The binder covered a surface made mostly of loops on an LppP/LprE family lipoprotein from Glutamicibacter. Strands and loops of the starting minibinder lay against a stretch rich in glycine, alanine and small polar residues, where much of the target's backbone was within reach.

Target sequence: MAPTKPTPTVTKSSKPAQPSCGPKLTSGALTQLATKLPAPKISTGEIMDWKWDAEYADPSTYDECAALSWVTFPIEGATGSSPYIIALFHKGKYLGVATRTTFGFFPQVVRVDDAQLKVTYTYAKDGDSNAGASGRAVSTYSWDLNTQSVKHHGAFPPGYAQ

Starting binder: MIKIYKRKNLPGSFAEEVVWVRLKNKKGVEFILEVYKIEYGFDYVEFYVKGSNKPSFQRKLPKDVDLEKVLRYYFENKLKPLGFELIEQ

Predicted structure:
């Protein structure tokens, strides 16, 4: 019998700003994000004027509904050993990047669950060639509800002071 | 006798397989000469200062070359005449 109360003024005028999912990631938004990412910072601490390449970033790793999702960007003119950067998102909100230093080699990112990623960084050990880089450093990144932020555990490639 | 390093890389690596040698120039600076295979696309030979991610030389090769033979060719014919020497372990 009684219909759900229509409280039009409150519902219409005070709409929450935080939906349960964020927006879809358009190619235009991806391009715009690439221009906002921190410039590559290599292991010496030098900031390079290389540009991030949105065309070759894989957007399928983004999930507007996940507590944590990501997009990995190569630089323009990337090689197998050039820097990559991992952009992080919480329900579509850009949070920043996974590391202050942009490591060489494509990082392997695997979703553990809705709120956690495992990242395996590759590095060249002593004696390795670049194409034969055999070093692996494993990190996890988790969305922490209590702090509303990303928490890192694990290792980074050696020789990076942070 | 030339010490040639070889590796079949783990999944997720940008190259499937690589051979390389360690070299030094007359001033003792260490270089890498490597030949590697990508699953789809060209094979490559590269030469660079160890630790650099910017090659001094890179060339596309035909698919399915003998990686070791190409490595020896480039060392013997391109680099050894310029004074590069192998680093033995």
């Amino acid at each position: 019998m009684a219909p759900t109360k229509p409280t039009p003024t409150v519902t219409k005028s005070s709409k929450p700003a935080q939906p349960s999912c964020g927006p879809k990631l358009t190619s235009g938004a991806l391009t715009q994000l690439a221009t906002k990412l921190p410039a590559p910072k290599i292991s010496t601490g030098e900031i390079m004027d290389w540009k991030w390449d949105a065309e070759y970033a894989d957007p399928s790793t983004y999930d507007e509904c996940a507590a944590l999702s990501w997009v990995t960007f190569p630089i323009e003119g990337a090689t197998g050993s050039s820097p990559y950067i991992i952009a992080l998102f919480h329900k579509g909100k850009y949070l920043g990047v996974a590391t202050r230093t942009t490591f060489g080699f494509f990082p392997q990112v695997v979703r553990v669950d809705d709120a956690q990623l495992k990242v395996t960084y590759t590095y060249a050990k002593d004696g390795d060639s670049n194409a034969g880089a055999s070093g692996r450093a494993v990190s996890t990144y988790s969305w922490d509800l209590n702090t509303q932020s990303v928490k890192h555990h694990g290792a980074f490639p050696p020789g990076y002071a942070q | 006798m030339i010490k040639i390093y070889k590796r079949k890389n783990l999944p997720g690596s940008f190259a499937e397989e690589v051979v390389w040698v360690r070299l030094k120039n007359k001033k003792g600076v260490e270089f890498i000469l490597e030949v590697y295979k990508i699953e789809y696309g060209f094979d490559y030979v590269e030469f660079y200062v160890k630790g650099s991610n910017k090659p001094s030389f890179q060339r596309k090769l035909p698919k399915d070359v003998d990686l070791e033979k190409v490595l020896r060719y480039y060392f013997e014919n391109k680099l050894k005449p310029l004074g590069f020497e192998l680093i033995e372990q």

All structures and binding changes described here came from a computational model, and none was measured. Each variant was built on and compared with the template, the best design up to that point. Swaps always refer to the binder.

## Variant 1

S13T, V18S, E34P and Y36R were made together. The binder's loop residue Ser13 had hydrogen-bonded to target Arg136. On the strands, Val18, Glu34 and Tyr36 had rested against target Ala131, with Glu34 also bonding to its backbone and to target Ser129.

Introducing these swaps sharply decreased predicted affinity, and no reliable complex emerged. Proline cannot replace a carboxylate's hydrogen bonds and tends to disrupt strands, but any of the swaps could have contributed.

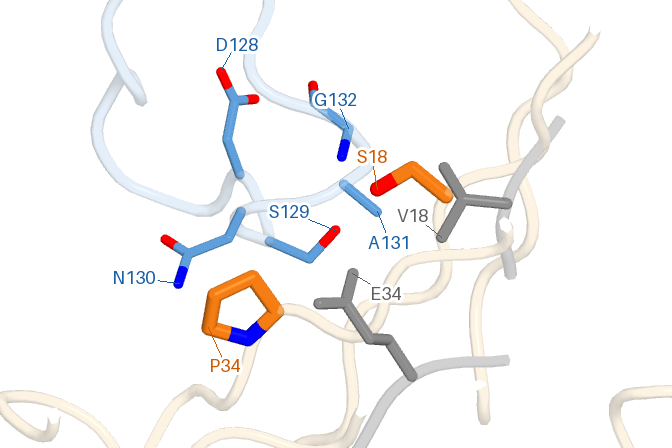
E34P and V18S overlaid on the template's pose near target Ser129 and Ala131, with old side chains gray, new ones orange and target residues blue. Each close-up shows one of several predicted models, with close polar atoms joined by dashes; some don't hold up in repeat predictions, and the text doesn't count them.

## Variant 2

R22L changed a strand, and N53G and K54R a loop. The binder's Arg22 and Lys54 had lacked steady partners, while Asn53 had grazed target Thr79, Ser81, Ser82 and Pro83.

The variant was predicted to enhance affinity and became the template. Arg54 lay against target Trp50 and hydrogen-bonded to the backbone of target Glu76, whereas Leu22 and Gly53 made only glancing contact. Arginine's flat guanidinium suits both aromatic faces and carbonyls, a plausible but untested source of the gain.

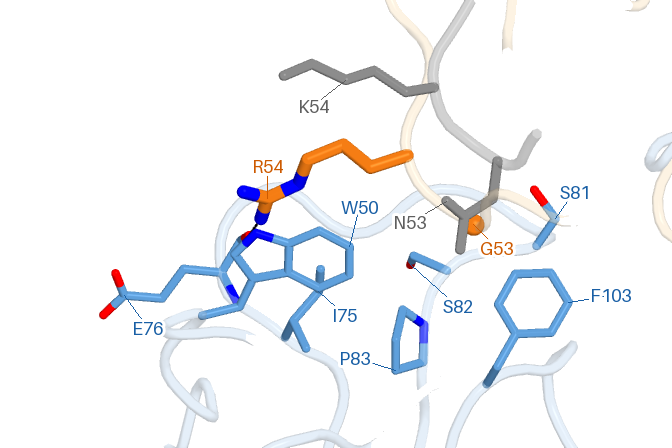
N53G and K54R near target Trp50, Glu76 and Ser81.

## Variant 3

F14Y added a hydroxyl to a binder loop residue whose ring had nestled against target Gly80, Phe105, Asn130 and Ala131.

Predicted binding went up, and the swap was kept. Tyr14 retained those contacts and added a hydrogen bond to the backbone of target Ala131. It probably helped by supplying a polar interaction without sacrificing aromatic packing.

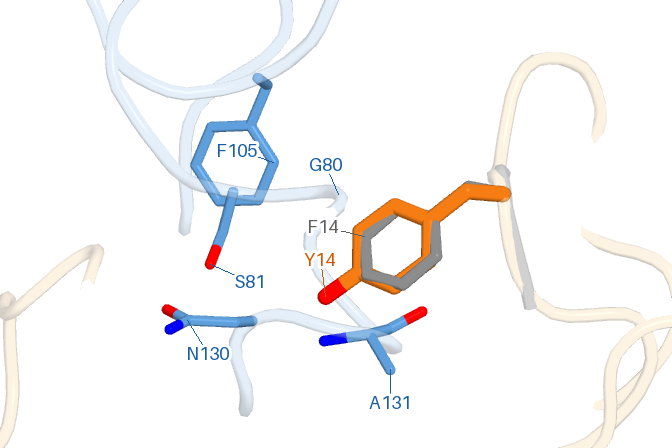
F14Y among target Gly80, Phe105, Asn130 and Ala131.

## Variant 4

P11M, I32H and R54M were combined. The backbone of the binder's loop residue Pro11 had bonded to target Arg136, strand residue Ile32 had touched target Ser129, and Arg54 had lain against target Trp50 and Ile75.

These swaps greatly decreased modelled affinity, leaving no dependable pose. Lost loop rigidity, a polar ring at position 32 or the missing guanidinium could each have mattered.

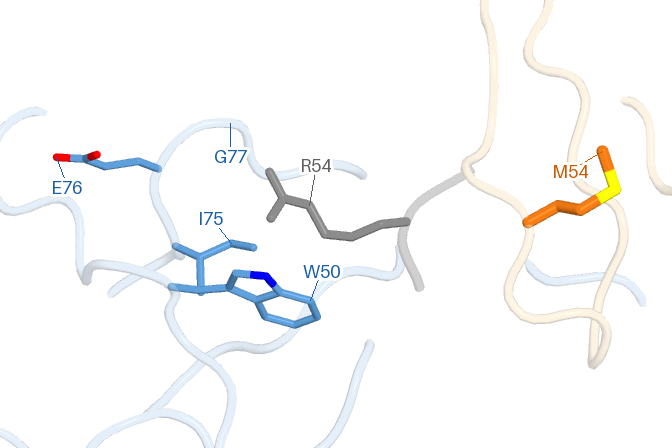
R54M overlaid on the template's pose near target Trp50 and Ile75.

## Variant 5

L71I altered a binder helix residue that had no steady contact with the target.

The swap was predicted to reduce affinity. Ile71 made no steady contact either, so the interface offered no explanation. Isoleucine's branching near the backbone may have suited the helix less well.

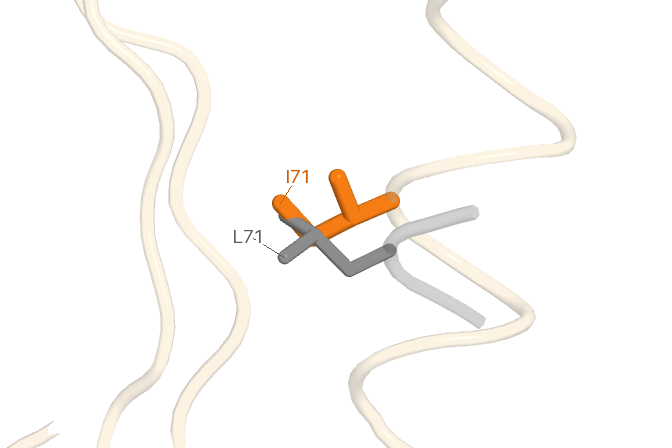
L71I, with no target residue close enough to draw.

## Variant 6

R7A, L10A and Y48Q shortened three binder side chains. Strand residue Arg7 had formed a salt bridge with target Asp128 and bonded to the backbone of target Gly132. Loop residue Leu10 had touched target Ser134, and strand residue Tyr48 had packed against target Asn130 and bonded to its backbone.

Computed binding fell steeply, with no credible pose. Removing charge pairing and packing together probably cost too much.

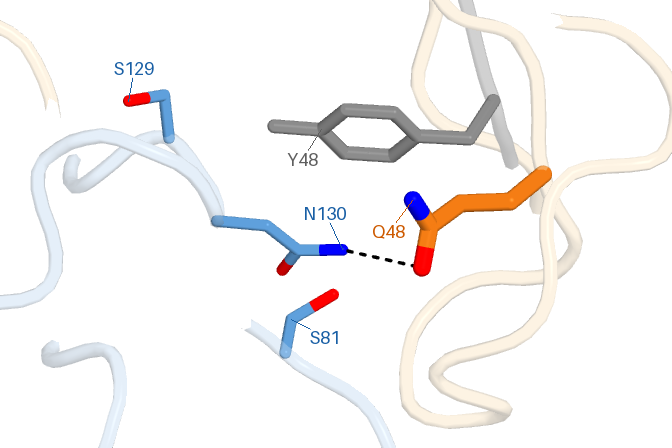
Y48Q near target Ser81, Ser129 and Asn130.

## Variant 7

P11E placed an acid in the binder loop where proline's backbone had hydrogen-bonded to target Arg136.

Introducing it left predicted affinity essentially unchanged, and the template stayed. Glu11 kept the backbone bond without forming a salt bridge, and binder Tyr14 picked up contact with target Ser81. A bond made through the main chain evidently did not require proline.

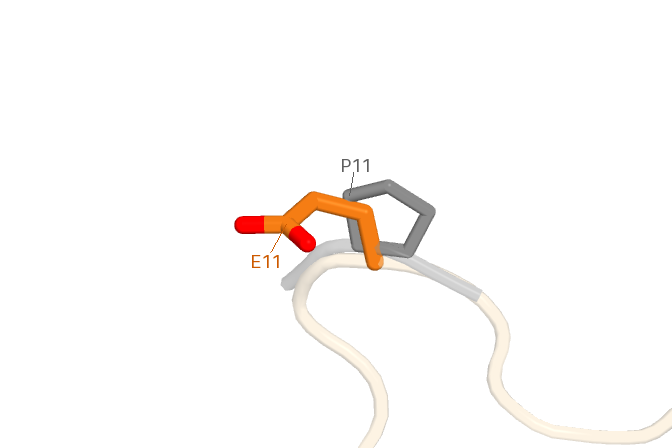
P11E, with no target residue close enough to draw.

## Variant 8

K3E, L10F, Y14F and L67P came together. The binder's Lys3, in a loop, and Leu67, in the helix, had no steady partners. Leu10 had touched target Ser134, and Tyr14 had packed near target Phe105 while bonding to target Ala131.

The variant was predicted to reduce affinity severely and gave no trustworthy complex. Phe14 had been tolerated earlier, so suspicion fell more on the other swaps, particularly a proline in the helix.

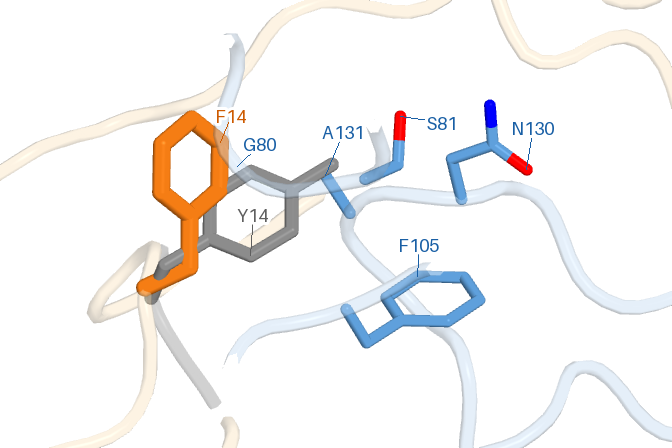
Y14F overlaid on the template's pose near target Phe105 and Ala131.

## Variant 9

Y14W, V18A and E34F changed binder residues that had all packed against target Ala131, with Tyr14 and Glu34 also bonding to its backbone.

Predicted binding dropped sharply, and the model found no convincing pose. Larger rings may have crowded this loop, and phenylalanine could not reproduce glutamate's hydrogen bonds.

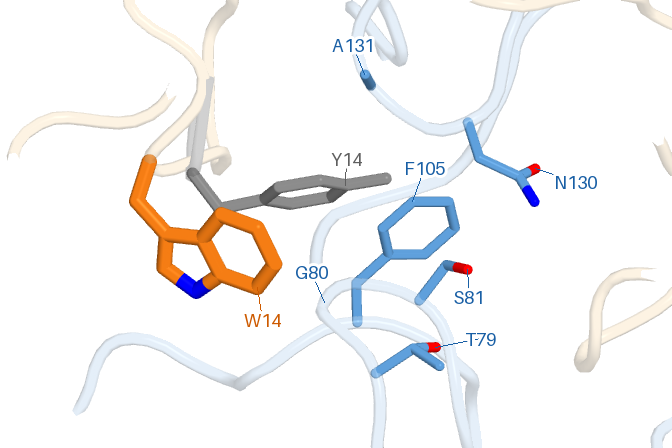
Y14W overlaid on the template's pose near target Gly80, Phe105 and Ala131.

## Variant 10

E34H was tested alone, replacing the binder glutamate that had bonded to target Ser129 and the Ala131 backbone.

It greatly decreased predicted affinity, and no reliable pose remained. Histidine can form hydrogen bonds, but its ring probably lacked the carboxylate's reach and geometry. This also suggested that losing Glu34 could have sufficed to undo variants 1 and 9.

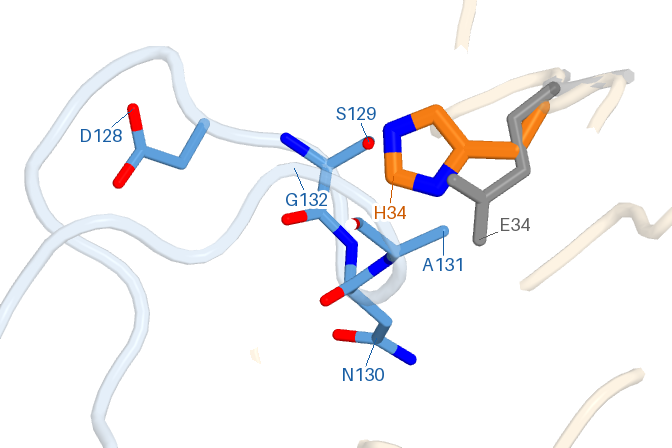
E34H overlaid on the template's pose near target Ser129 and Ala131.

## Variant 11

Y44F and Q58R changed strands, and D66N and Q89R changed a loop and the chain's end. Of the old binder residues, only Gln58 had met the target with any regularity, brushing its Thr79.

The variant was predicted to enhance affinity, and all four swaps were carried forward. Arg89 formed a salt bridge with target Asp126 and touched target Gly127, while Arg58 packed against target Thr79. Phe44 and Asn66 had no steady partners. Elsewhere, binder Tyr14 and Leu22 settled against target Ser81 and Gly127 respectively, and binder Gly53 lost a backbone bond to target Thr79. The new charge pair was a likely contributor, though it was never isolated.

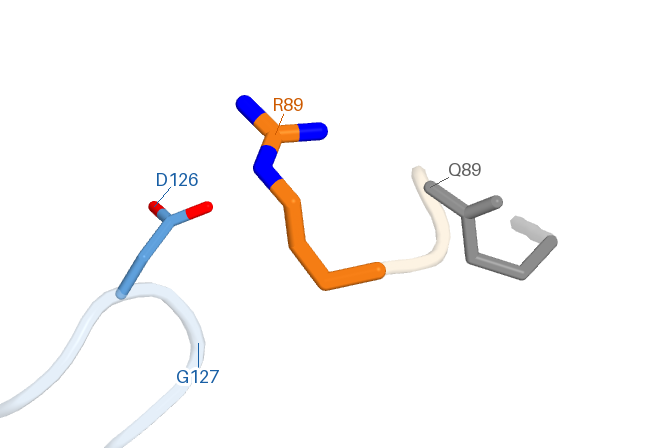
Q89R near target Asp126 and Gly127, with the old binder overlaid on the new pose.

## Variant 12

Y48W, G51E and G53K enlarged three binder residues. Tyr48 had bonded to the target's Asn130 backbone. In the following loop, Gly51 had bonded through its backbone to target Ser43, and Gly53 had skimmed target Trp50 and the loop around target Ser81.

Modelled binding fell drastically, without a dependable pose. Tryptophan lacked the tyrosine hydroxyl, and long side chains may have crowded or reshaped the glycine-containing loop.

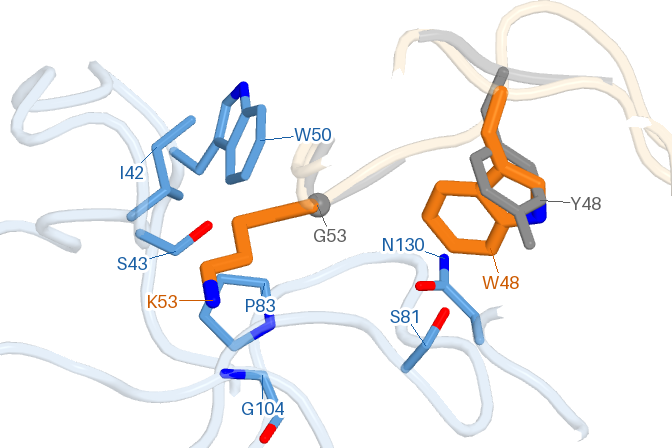
Y48W and G53K overlaid on the template's pose near target Trp50, Ser81 and Asn130.

## Variant 13

R7T, L10T and G51F replaced the binder residues that had engaged target Asp128 and Gly132, Ser134, and Ser43, respectively.

Introducing them strongly decreased computed affinity and left no credible complex. Threonine was presumably too short, as well as uncharged, to stand in for Arg7, although the other swaps may have added to the loss.

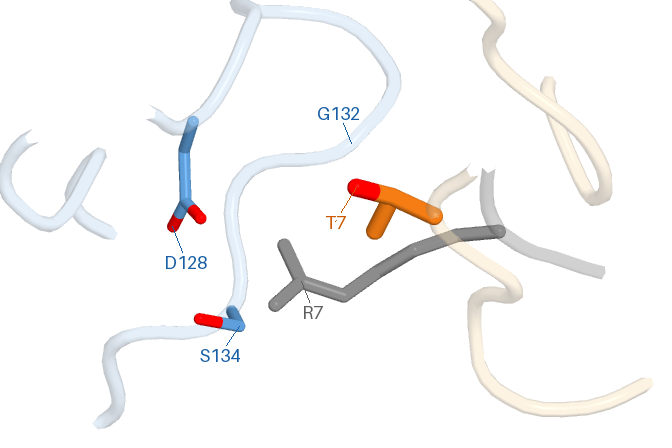
R7T overlaid on the template's pose near target Asp128 and Gly132.

## Variant 14

R7Q, P55N and R58Q were combined. Binder Arg7 had paired with target Asp128, loop residue Pro55 had no steady partner, and Arg58 had rested on target Thr79.

The variant was predicted to reduce affinity greatly, and it adopted a different pose. Asn55 hydrogen-bonded to target Ser43 and touched target Ile42, Gln58 bonded to target Thr79, and Gln7 held no steady contact. The new bonds apparently did not compensate for losing the original arrangement.

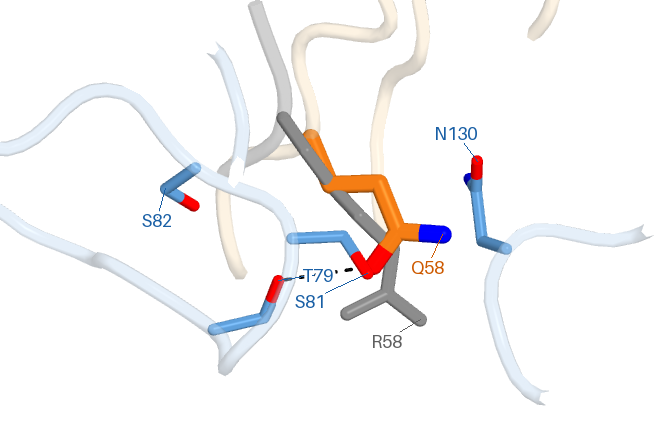
R58Q near target Thr79 and Ser81, with the old binder overlaid on the new pose.

## Variant 15

R7S alone replaced the binder arginine that had bridged target Asp128 and the Gly132 backbone.

Predicted binding went far down, with no convincing pose. Serine offered neither the length nor the charge, supporting the inference that Arg7 anchored the complex and that its removal hurt variants 6, 13 and 14.

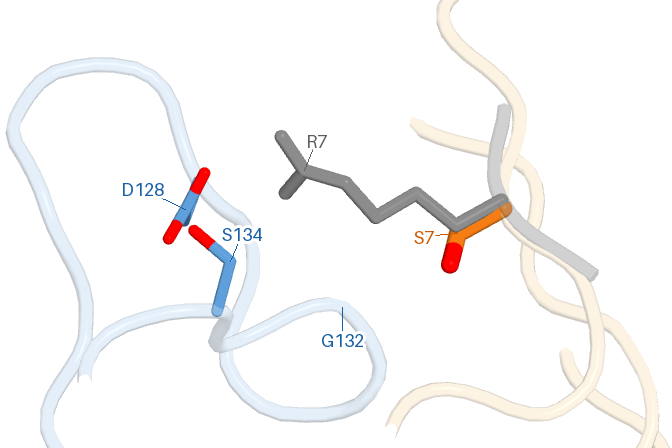
R7S overlaid on the template's pose near target Asp128 and Gly132.

## Variant 16

L10T alone changed the binder loop residue that had packed against target Ser134.

It decreased predicted affinity, though a complex was still modelled. Thr10 only grazed target Arg136. Binder Tyr14 lost contact with target Ser81 and binder Arg54 lost its bond to target Glu76, while binder Gly53 regained its bond to target Thr79. The shorter side chain probably packed less well and let the binder shift.

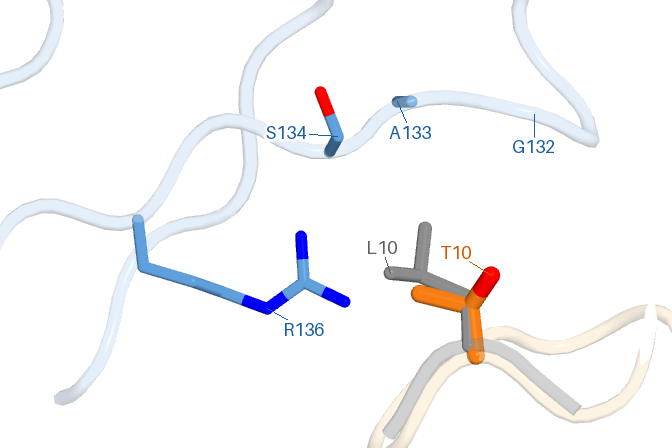
L10T near target Ser134 and Arg136.

## Variant 17

Y14L, A15L and E34D surrounded target Ala131. Binder Tyr14 and Glu34 had bonded to its backbone, and loop residue Ala15 had lightly touched it.

The variant was predicted to reduce affinity drastically and yielded no trustworthy pose. Aspartate kept the charge but may have fallen short of its partners. The lost aromatic ring and added bulk at position 15 were equally possible causes.

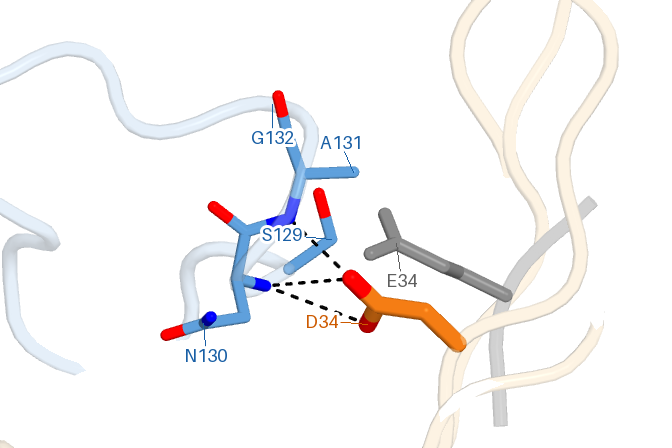
E34D near target Ser129 and Ala131.

## Variant 18

A15D, G51A and R54P altered binder loops. Ala15 had brushed target Ala131, Gly51 had bonded to target Ser43, and Arg54 had engaged target Trp50, Ile75 and Glu76.

Computed binding dropped steeply, and no reliable complex emerged. Proline removed the arginine side chain and, together with Ala51, may have restricted the loop's shape.

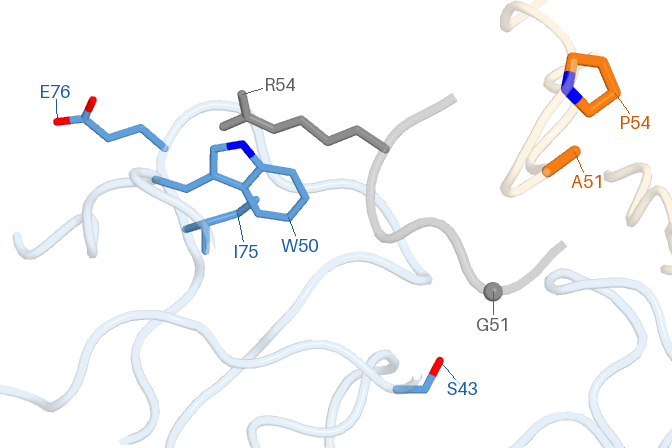
R54P and G51A overlaid on the template's pose near target Ser43, Trp50 and Glu76.

## What the predictions favored

Variant 11 was the best design overall, carrying F14Y, R22L, Y44F, N53G, K54R, Q58R, D66N and Q89R. Its interface was modelled with confidence, and its predicted binding was far better than that of the starting design.

Final binder: MIKIYKRKNLPGSYAEEVVWVLLKNKKGVEFILEVYKIEYGFDFVEFYVKGSGRPSFRRKLPKDVNLEKVLRYYFENKLKPLGFELIER

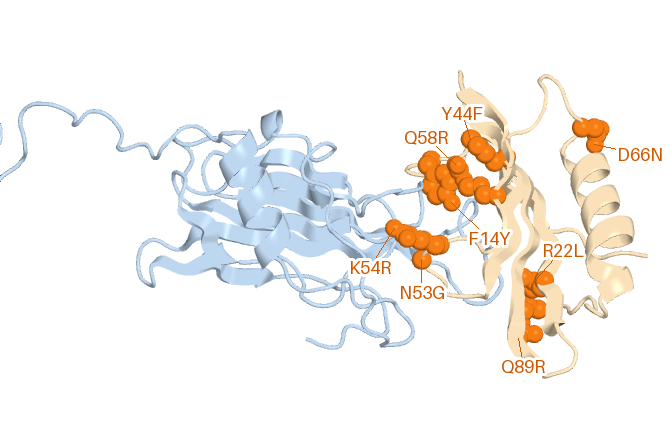
The final complex, with the target pale blue, the binder pale orange and side chains that differ from the start shown as orange spheres.

The predictions favored a binder that gripped the target's loop from Asp126 to Ser134, often by its backbone. Single swaps gave the firmest evidence. Binder position 7 favored a long cation for target Asp128 and Gly132, and position 34 a glutamate for target Ser129 and Ala131. Tyrosine at 14 combined aromatic packing with a hydrogen bond, and leucine at 10 packed better than threonine.

Other features were never isolated. Binder Tyr48 held target Asn130, Trp20 bonded to the target's Gly127 backbone, and Val18, Ile32 and Tyr36 supplied packing. At the margins, binder Arg54 met target Trp50, Arg58 met target Thr79, and Arg89 and Lys50 paired with target Asp126.

The predictions argued against replacing Arg7 or Glu34, shrinking Leu10, or assuming that a swap away from the interface, such as L71I, was harmless. More tentatively, they disfavored new prolines and the replacement of Gly51.